The starting design is a 77-residue minibinder that lays two helices against the C-terminal domain of a TetR-family tetracycline repressor from Pseudonocardiaceae. Every structure and outcome here is computed, and no binding has been measured.

Target: MKPGSDPVSPELREGIALLAAYLLSSGRRLLEETPGYALYRLLEGARRALELLETAGEATPDLVAVRSQLDGVVFGPPADRDFATLLDNLCAGLVTALTQPDTAAEPAP

Starting binder: SLEERGEKLAKQIKQFNRKFIKESKKLEKEHEETMAAIPESDEEGAKEARHAHEARIKKLQRKYEGKIDKAVRDFLN

Here is the predicted structure of the unmutated complex.
Amino acid sequence: MKPGSDPVSPELREGIALLAAYLLSSGRRLLEETPGYALYRLLEGARRALELLETAGEATPDLVAVRSQLDGVVFGPPADRDFATLLDNLCAGLVTALTQPDTAAEPAP
Amino acid sequence: SLEERGEKLAKQIKQFNRKFIKESKKLEKEHEETMAAIPESDEEGAKEARHAHEARIKKLQRKYEGKIDKAVRDFLN
Repeated sequence: MKPGSDPVSPELREGIALLAAYLLSSGRRLLEETPGYALYRLLEGARRALELLETAGEATPDLVAVRSQLDGVVFGPPADRDFATLLDNLCAGLVTALTQPDTAAEPAP
Repeated sequence: SLEERGEKLAKQIKQFNRKFIKESKKLEKEHEETMAAIPESDEEGAKEARHAHEARIKKLQRKYEGKIDKAVRDFLN
């Protein structure tokens, strides 16, 4: 661990371990799954990564908004989606959120 | 021992993945049979079948990721 880093909380450590297990087990299953549903595995992985930022107190409102969009896709009702457009929009939203000046997380409305 | 607990966890994850694959293949076969029974002109029927299959796959994913999550949490605690 780098000098000067704060210890990772037990909750954050657990979340990172769970995310790693999720990604590895998903990869194993994707070898034998129909590729069309592989995207939901990646969307859930991204959603979990953003949740970890929220747990660490590091999520800006823009990052929470991206996670909220992912909640809607992952947990929402089935739909015929243009995944290319959806993913392009999610990537753009993430990039926009990451290029903002650092600010303290704001309370959600 | 920690080593023995780790070996058990690795086996659990492997078993859950294998069970998921088996159940997922069953769902895929059922979906193929459903789609084959739907006339090509029945666009709404095909849409409903795809959405039902997506919901079933998502539910199966939730089931097994929950089992894996629990096993990892138990190992860490």

The binder's first helix meets the target around R29 to T34. Its second runs from the target's P78 to D80 loop, past Y37 and Y40, to L18 and E14. Each candidate is compared with the parent sequence, the best design so far.

## Candidate 1: E28H

Problem: Binder E28, in the first helix, hydrogen-bonds to target T34. What does E28H do to binding?

Solution: Nothing notable; predicted binding holds steady, and the parent sequence stays. H28 rests against T34 without the hydrogen bond, which suggests that bond is dispensable.

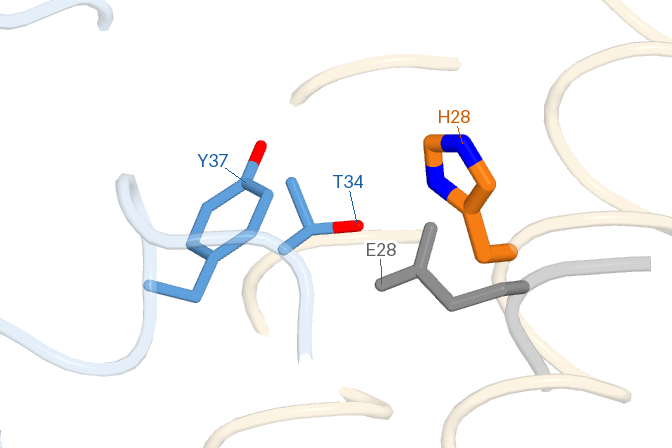
E28H near target T34 and Y37, with the old side chain gray, the new one orange and target residues blue. Throughout, dashed lines are the polar contacts of just the one model drawn; the description keeps to bonds found in a majority of the models.

## Candidate 2: S24Y/Q61M

Problem: Binder S24, in the first helix, only grazes target E33. Binder Q61, in the second, hydrogen-bonds to target Y22 and R41. Does S24Y/Q61M reduce binding?

Solution: No, it increases predicted binding, and both substitutions carry forward. Y24 lies against target E33 and Y37 and hydrogen-bonds to T34, including its backbone. M61 leans on R41 without hydrogen bonds. Tyrosine plausibly fills space that serine left empty, but the two effects are not separated.

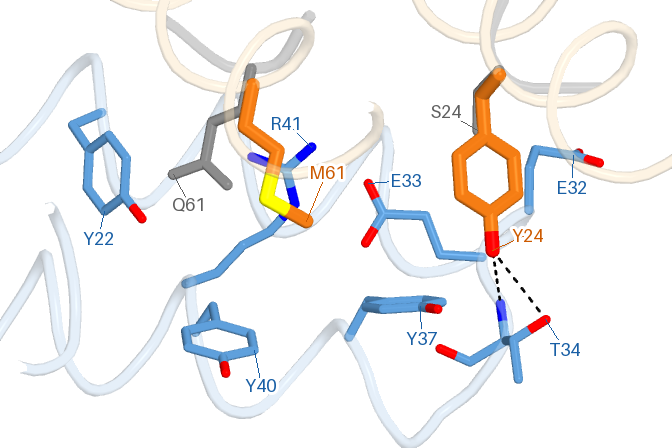
S24Y/Q61M with target Y22, E33, T34, Y37 and R41.

## Candidate 3: I68F

Problem: Binder I68, in the second helix, brushes target S25 and R29. Does the I68F variant bind less well than the parent sequence?

Solution: Yes, far less well in the prediction, so it is dropped. The complex cannot be modelled with confidence, leaving no contacts to interpret. The ring may be too bulky for this space.

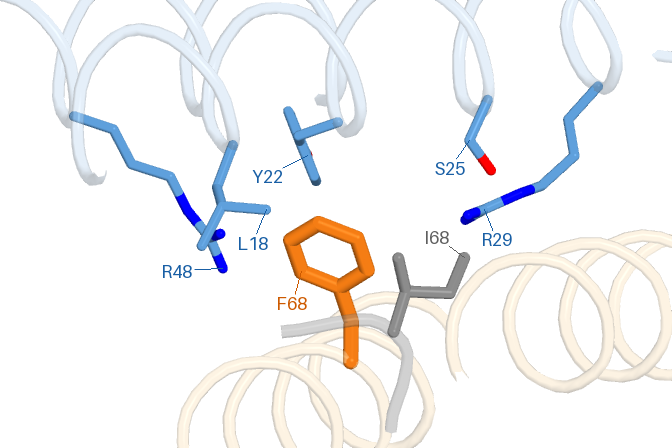
I68F with target L18, Y22, S25, R29 and R48.

## Candidate 4: F20Y

Problem: Binder F20, in the first helix, sits against target R29 and E33. In which direction does F20Y push binding?

Solution: Upward, by prediction, and Y20 joins the parent sequence. The ring keeps its contacts while the residue gains hydrogen bonds to target E33 and R41. A hydroxyl can both donate and accept, which likely suits these oppositely charged neighbors.

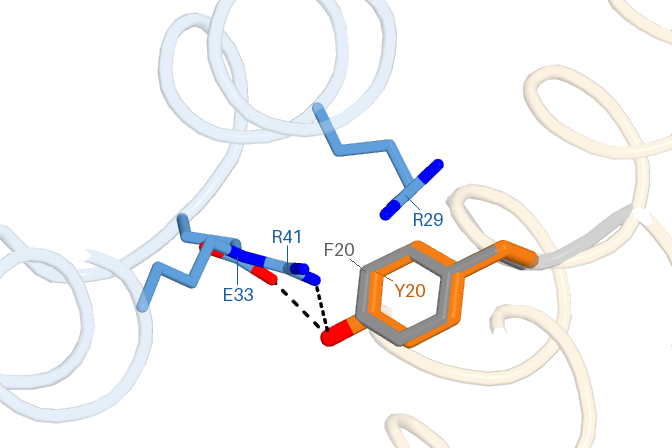
F20Y with target R29, E33 and R41.

## Candidate 5: K58H

Problem: Binder K58, in the second helix, touches target Y40, hydrogen-bonds to the backbone of V73, V74 and G76, and lies near positively charged R81. What does K58H do to binding?

Solution: It strengthens predicted binding and is kept. H58 stays against Y40 but loses the backbone bonds. Binder E54 lets go of Y40, while binder M61 settles against Y37 and Y40 and binder R62 hydrogen-bonds to Y40. Relief of repulsion from R81 and a closer fit around the tyrosines may outweigh the losses.

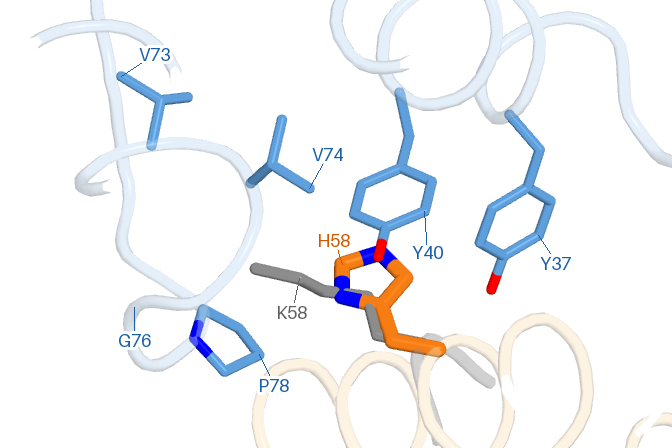
K58H with target Y37, Y40, V73, V74 and G76.

## Candidate 6: Y24S/I57F

Problem: Binder Y24 contacts target E33, T34 and Y37, and binder I57 meets Y37 from the second helix. Does Y24S/I57F reduce binding?

Solution: Yes, predicted binding falls sharply, and neither substitution is kept. S24 makes no lasting contact. F57 still touches Y37, but binder M61 loses both target tyrosines and binder R62 loses its bond to Y40. Either substitution could contribute.

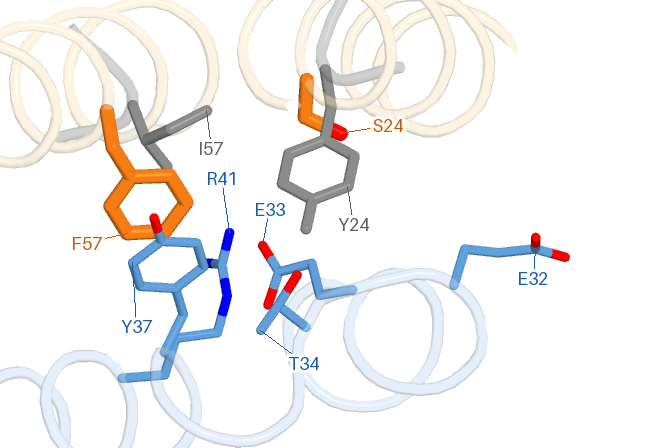
Y24S/I57F with target E33, T34, Y37 and R41.

## Candidate 7: R56K

Problem: Binder R56, in the second helix, has no stable contact with the target. Does the R56K variant bind less well than the parent sequence?

Solution: No, it is predicted to bind about as well, and R56 remains. Lysine keeps the positive charge and likewise stays clear of the target.

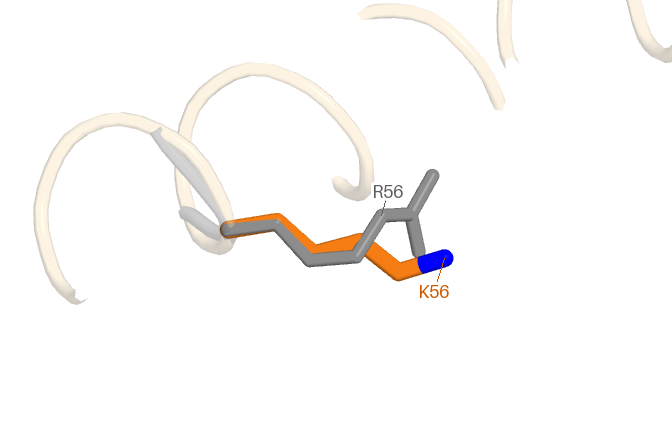
R56K, with no target residue close enough to draw.

## Candidate 8: K14A

Problem: Binder K14, in the first helix, makes no lasting target contact. In which direction does K14A push binding?

Solution: Nowhere; predicted binding stays put, as does the parent sequence. A14 is also out of contact, so trimming the side chain probably costs little. A new salt bridge from binder E65 to target R41 brings no evident benefit.

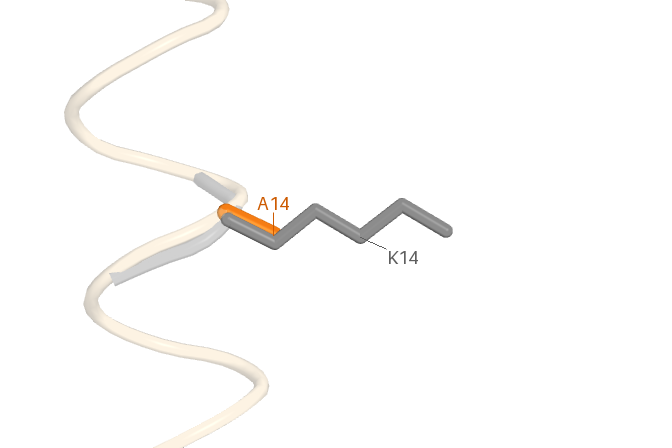
K14A, with no target residue near enough to show.

## Candidate 9: E65Y

Problem: Binder E65, in the second helix, touches target Y22 and forms a salt bridge with R48, but sits near negatively charged E44. What does E65Y do to binding?

Solution: It weakens predicted binding and is discarded. Y65 keeps the Y22 contact, but the salt bridge goes, as does the bond from binder R62 to target Y40. Among the target's arginines, a negative charge seems worth more than a ring.

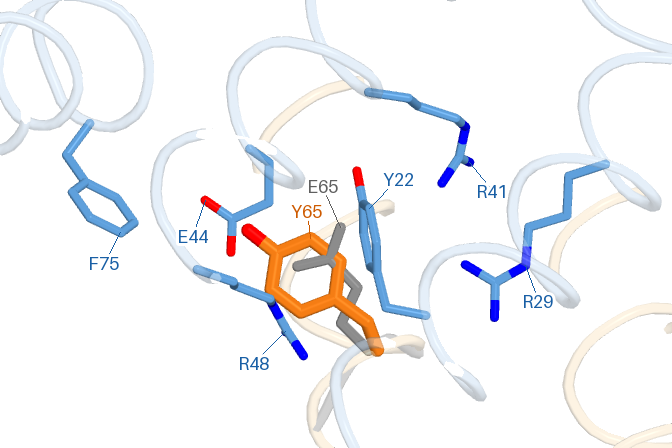
E65Y with target Y22, R29, R41, E44 and R48.

## Candidate 10: I57F

Problem: Binder I57 rests against target Y37. Does I57F alone reduce binding?

Solution: Yes, it reduces predicted binding, so I57 stays. F57 touches Y37, and new hydrogen bonds reach target Y37 and Y40, yet binder M61 and R62 again lose their hold on these tyrosines. The ring probably disturbs their fit. The larger drop in candidate 6 suggests that removing Y24 carries its own cost.

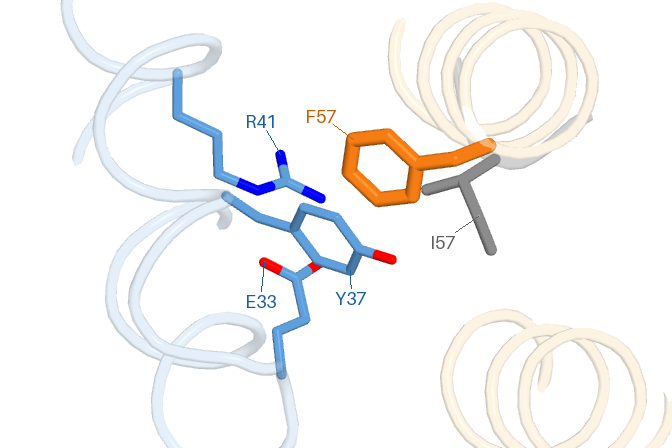
I57F with target E33, Y37 and R41.

## Candidate 11: I13V

Problem: Binder I13, in the first helix, just reaches target S25. Does the I13V variant bind less well than the parent sequence?

Solution: No, about as well in the model, and the parent sequence is unchanged. V13 makes the same glancing contact, so the missing carbon apparently matters little.

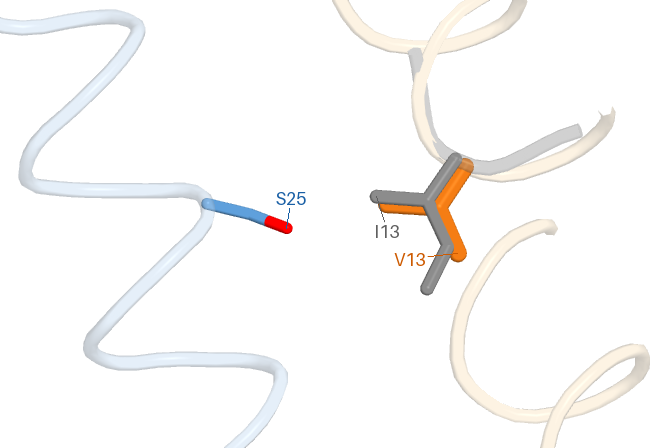
I13V beside target S25.

## Candidate 12: M61E/V72L

Problem: Binder M61 lies against target Y37, Y40 and R41. Farther along the second helix, binder V72 touches target L18. In which direction does M61E/V72L push binding?

Solution: Downward, by prediction, and both substitutions are dropped. E61 gains a hydrogen bond to target Y22 and a salt bridge with R29 but leaves Y37 and Y40. L72 adds contact with target A17, while binder R62 loses Y40 and F75. Burying a charge in place of methionine may be costly, though L72 could share the blame.

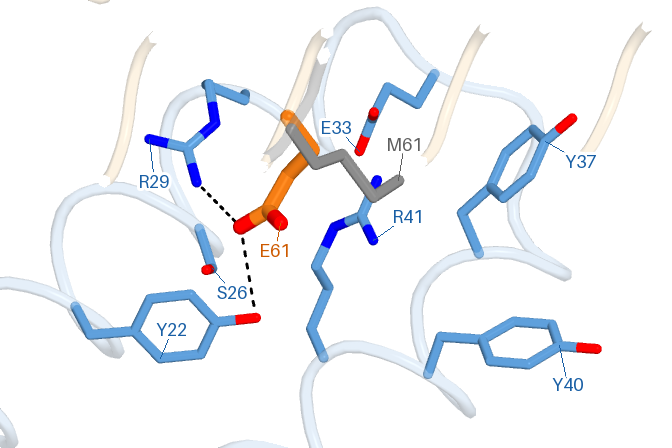
M61E with target Y22, R29, Y37, Y40 and R41.

## Candidate 13: E65D

Problem: Binder E65 contacts target Y22 and pairs with R48, close to the like charge of E44. What does E65D do to binding?

Solution: It strengthens predicted binding, and D65 enters the parent sequence. It still touches Y22, now forms its salt bridge with target R29, and no longer crowds E44. The shorter side chain seems to keep a favorable charge pair while avoiding the repulsion.

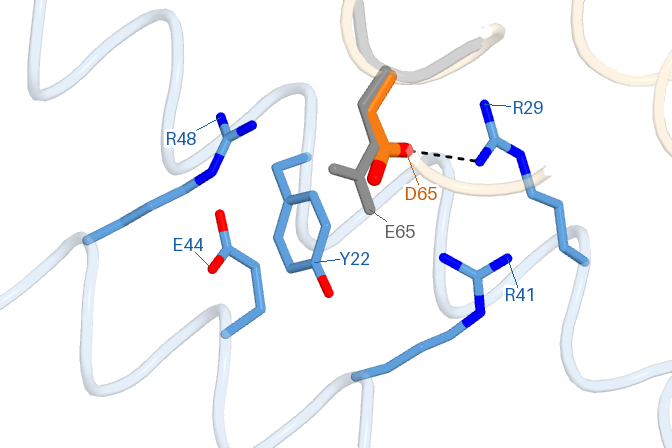
E65D with target Y22, R29, E44 and R48.

## Candidate 14: I21A/A55N

Problem: Binder I21, in the first helix, touches target E32, and binder A55, in the second, touches target P78. Does I21A/A55N reduce binding?

Solution: Yes, predicted binding declines, and neither is kept. Both new residues retain their partners, but binder H51 loses target A79 and binder M61 loses Y37. Alanine buries less surface, and asparagine brings a polar group against proline; the contacts do not settle which matters.

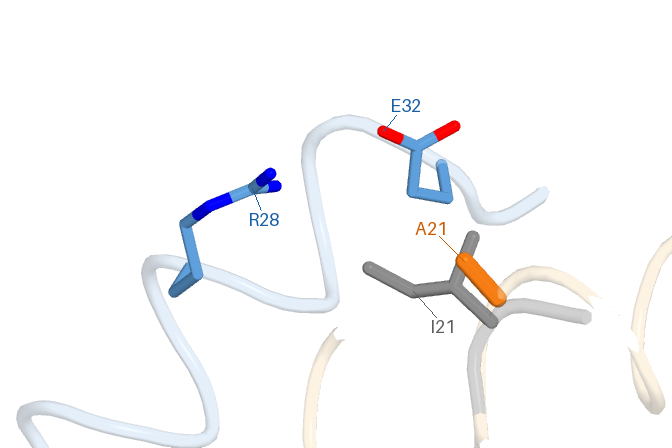
I21A with target R28 and E32.

## Candidate 15: Y20T/Y24L

Problem: Binder Y20 and Y24 lie against target R29, E33 and Y37, with hydrogen bonds to E33, R41 and T34. Does the Y20T/Y24L variant bind less well than the parent sequence?

Solution: Yes, much less well in the model, so both tyrosines stay. T20 reaches only R29, while L24 still touches E33 and Y37. Neither hydrogen-bonds to the target, suggesting that the tyrosines' reach and hydroxyls matter, although their shares are unresolved.

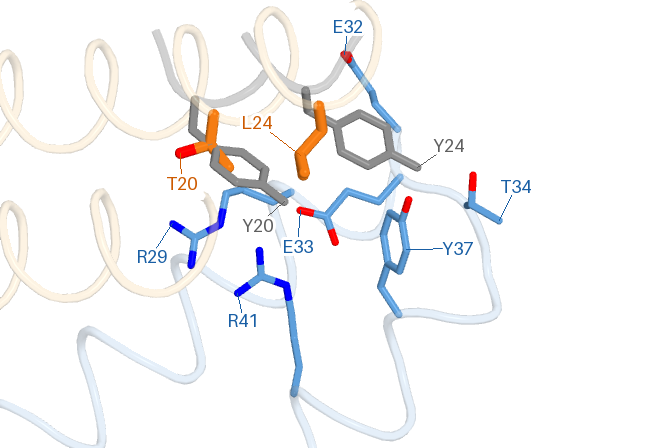
Y20T/Y24L with target R29, E33, T34, Y37 and R41.

## Candidate 16: D65L

Problem: Binder D65 touches target Y22 and forms a salt bridge with R29. In which direction does D65L push binding?

Solution: Steeply downward, by prediction, and D65 stays. L65 rests against Y22 and R48 but cannot form a salt bridge. As with tyrosine, an uncharged side chain appears to leave the nearby arginines poorly compensated.

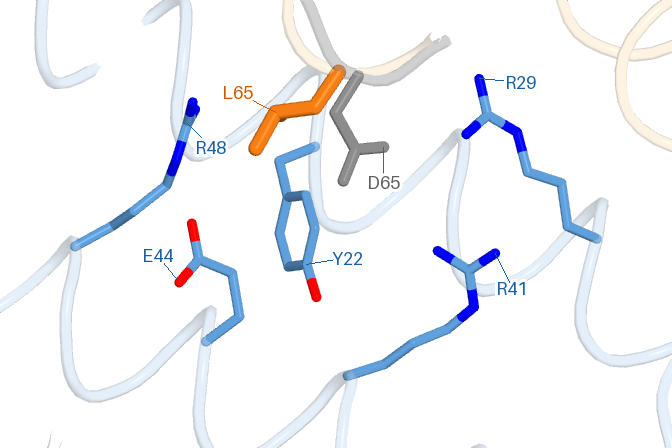
D65L with target Y22, R29, R41, E44 and R48.

## The resulting design

The best design is candidate 13, carrying F20Y/S24Y/K58H/Q61M/E65D. It is predicted to bind far better than the start, with a confidently modelled interface.

Final binder: SLEERGEKLAKQIKQFNRKYIKEYKKLEKEHEETMAAIPESDEEGAKEARHAHEARIHKLMRKYDGKIDKAVRDFLN

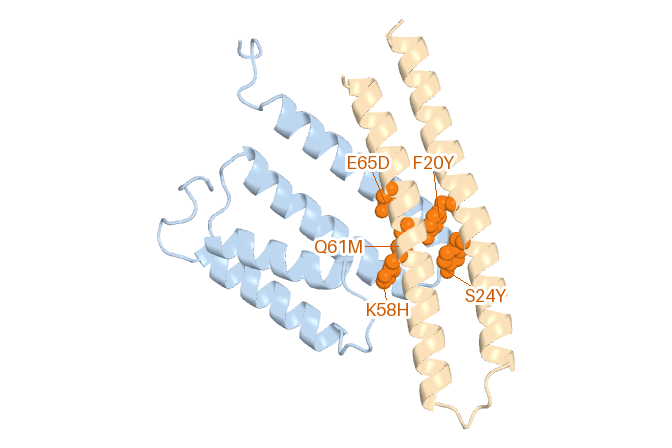
The whole final complex, with the target pale blue, the binder pale orange and side chains that differ from the start as orange spheres.

On the binder's first helix, the predictions favor tyrosines at 20 and 24, whose rings cover target R29, E33 and Y37 while hydrogen-bonding to E33, R41 and T34. On the second, they favor isoleucine at 57 and histidine at 58 against the target's Y37 and Y40 patch. Methionine at 61 fits there too, though it is never changed alone. Position 65 needs a negative charge, preferably aspartate, which pairs with target R29 and avoids E44.

The flanking contacts persist untested: binder K25 with target E32, H51 with the P78 to D80 loop, D69 with R48, and R73 with E14. Binder positions 13, 14, 28 and 56 tolerate the substitutions tried.

The predictions disfavor phenylalanine at binder 57 or 68, uncharged tyrosine or leucine at 65, and shrinking both first-helix tyrosines. Added hydrogen bonds or salt bridges do not appear to repay a looser fit against target Y37 and Y40.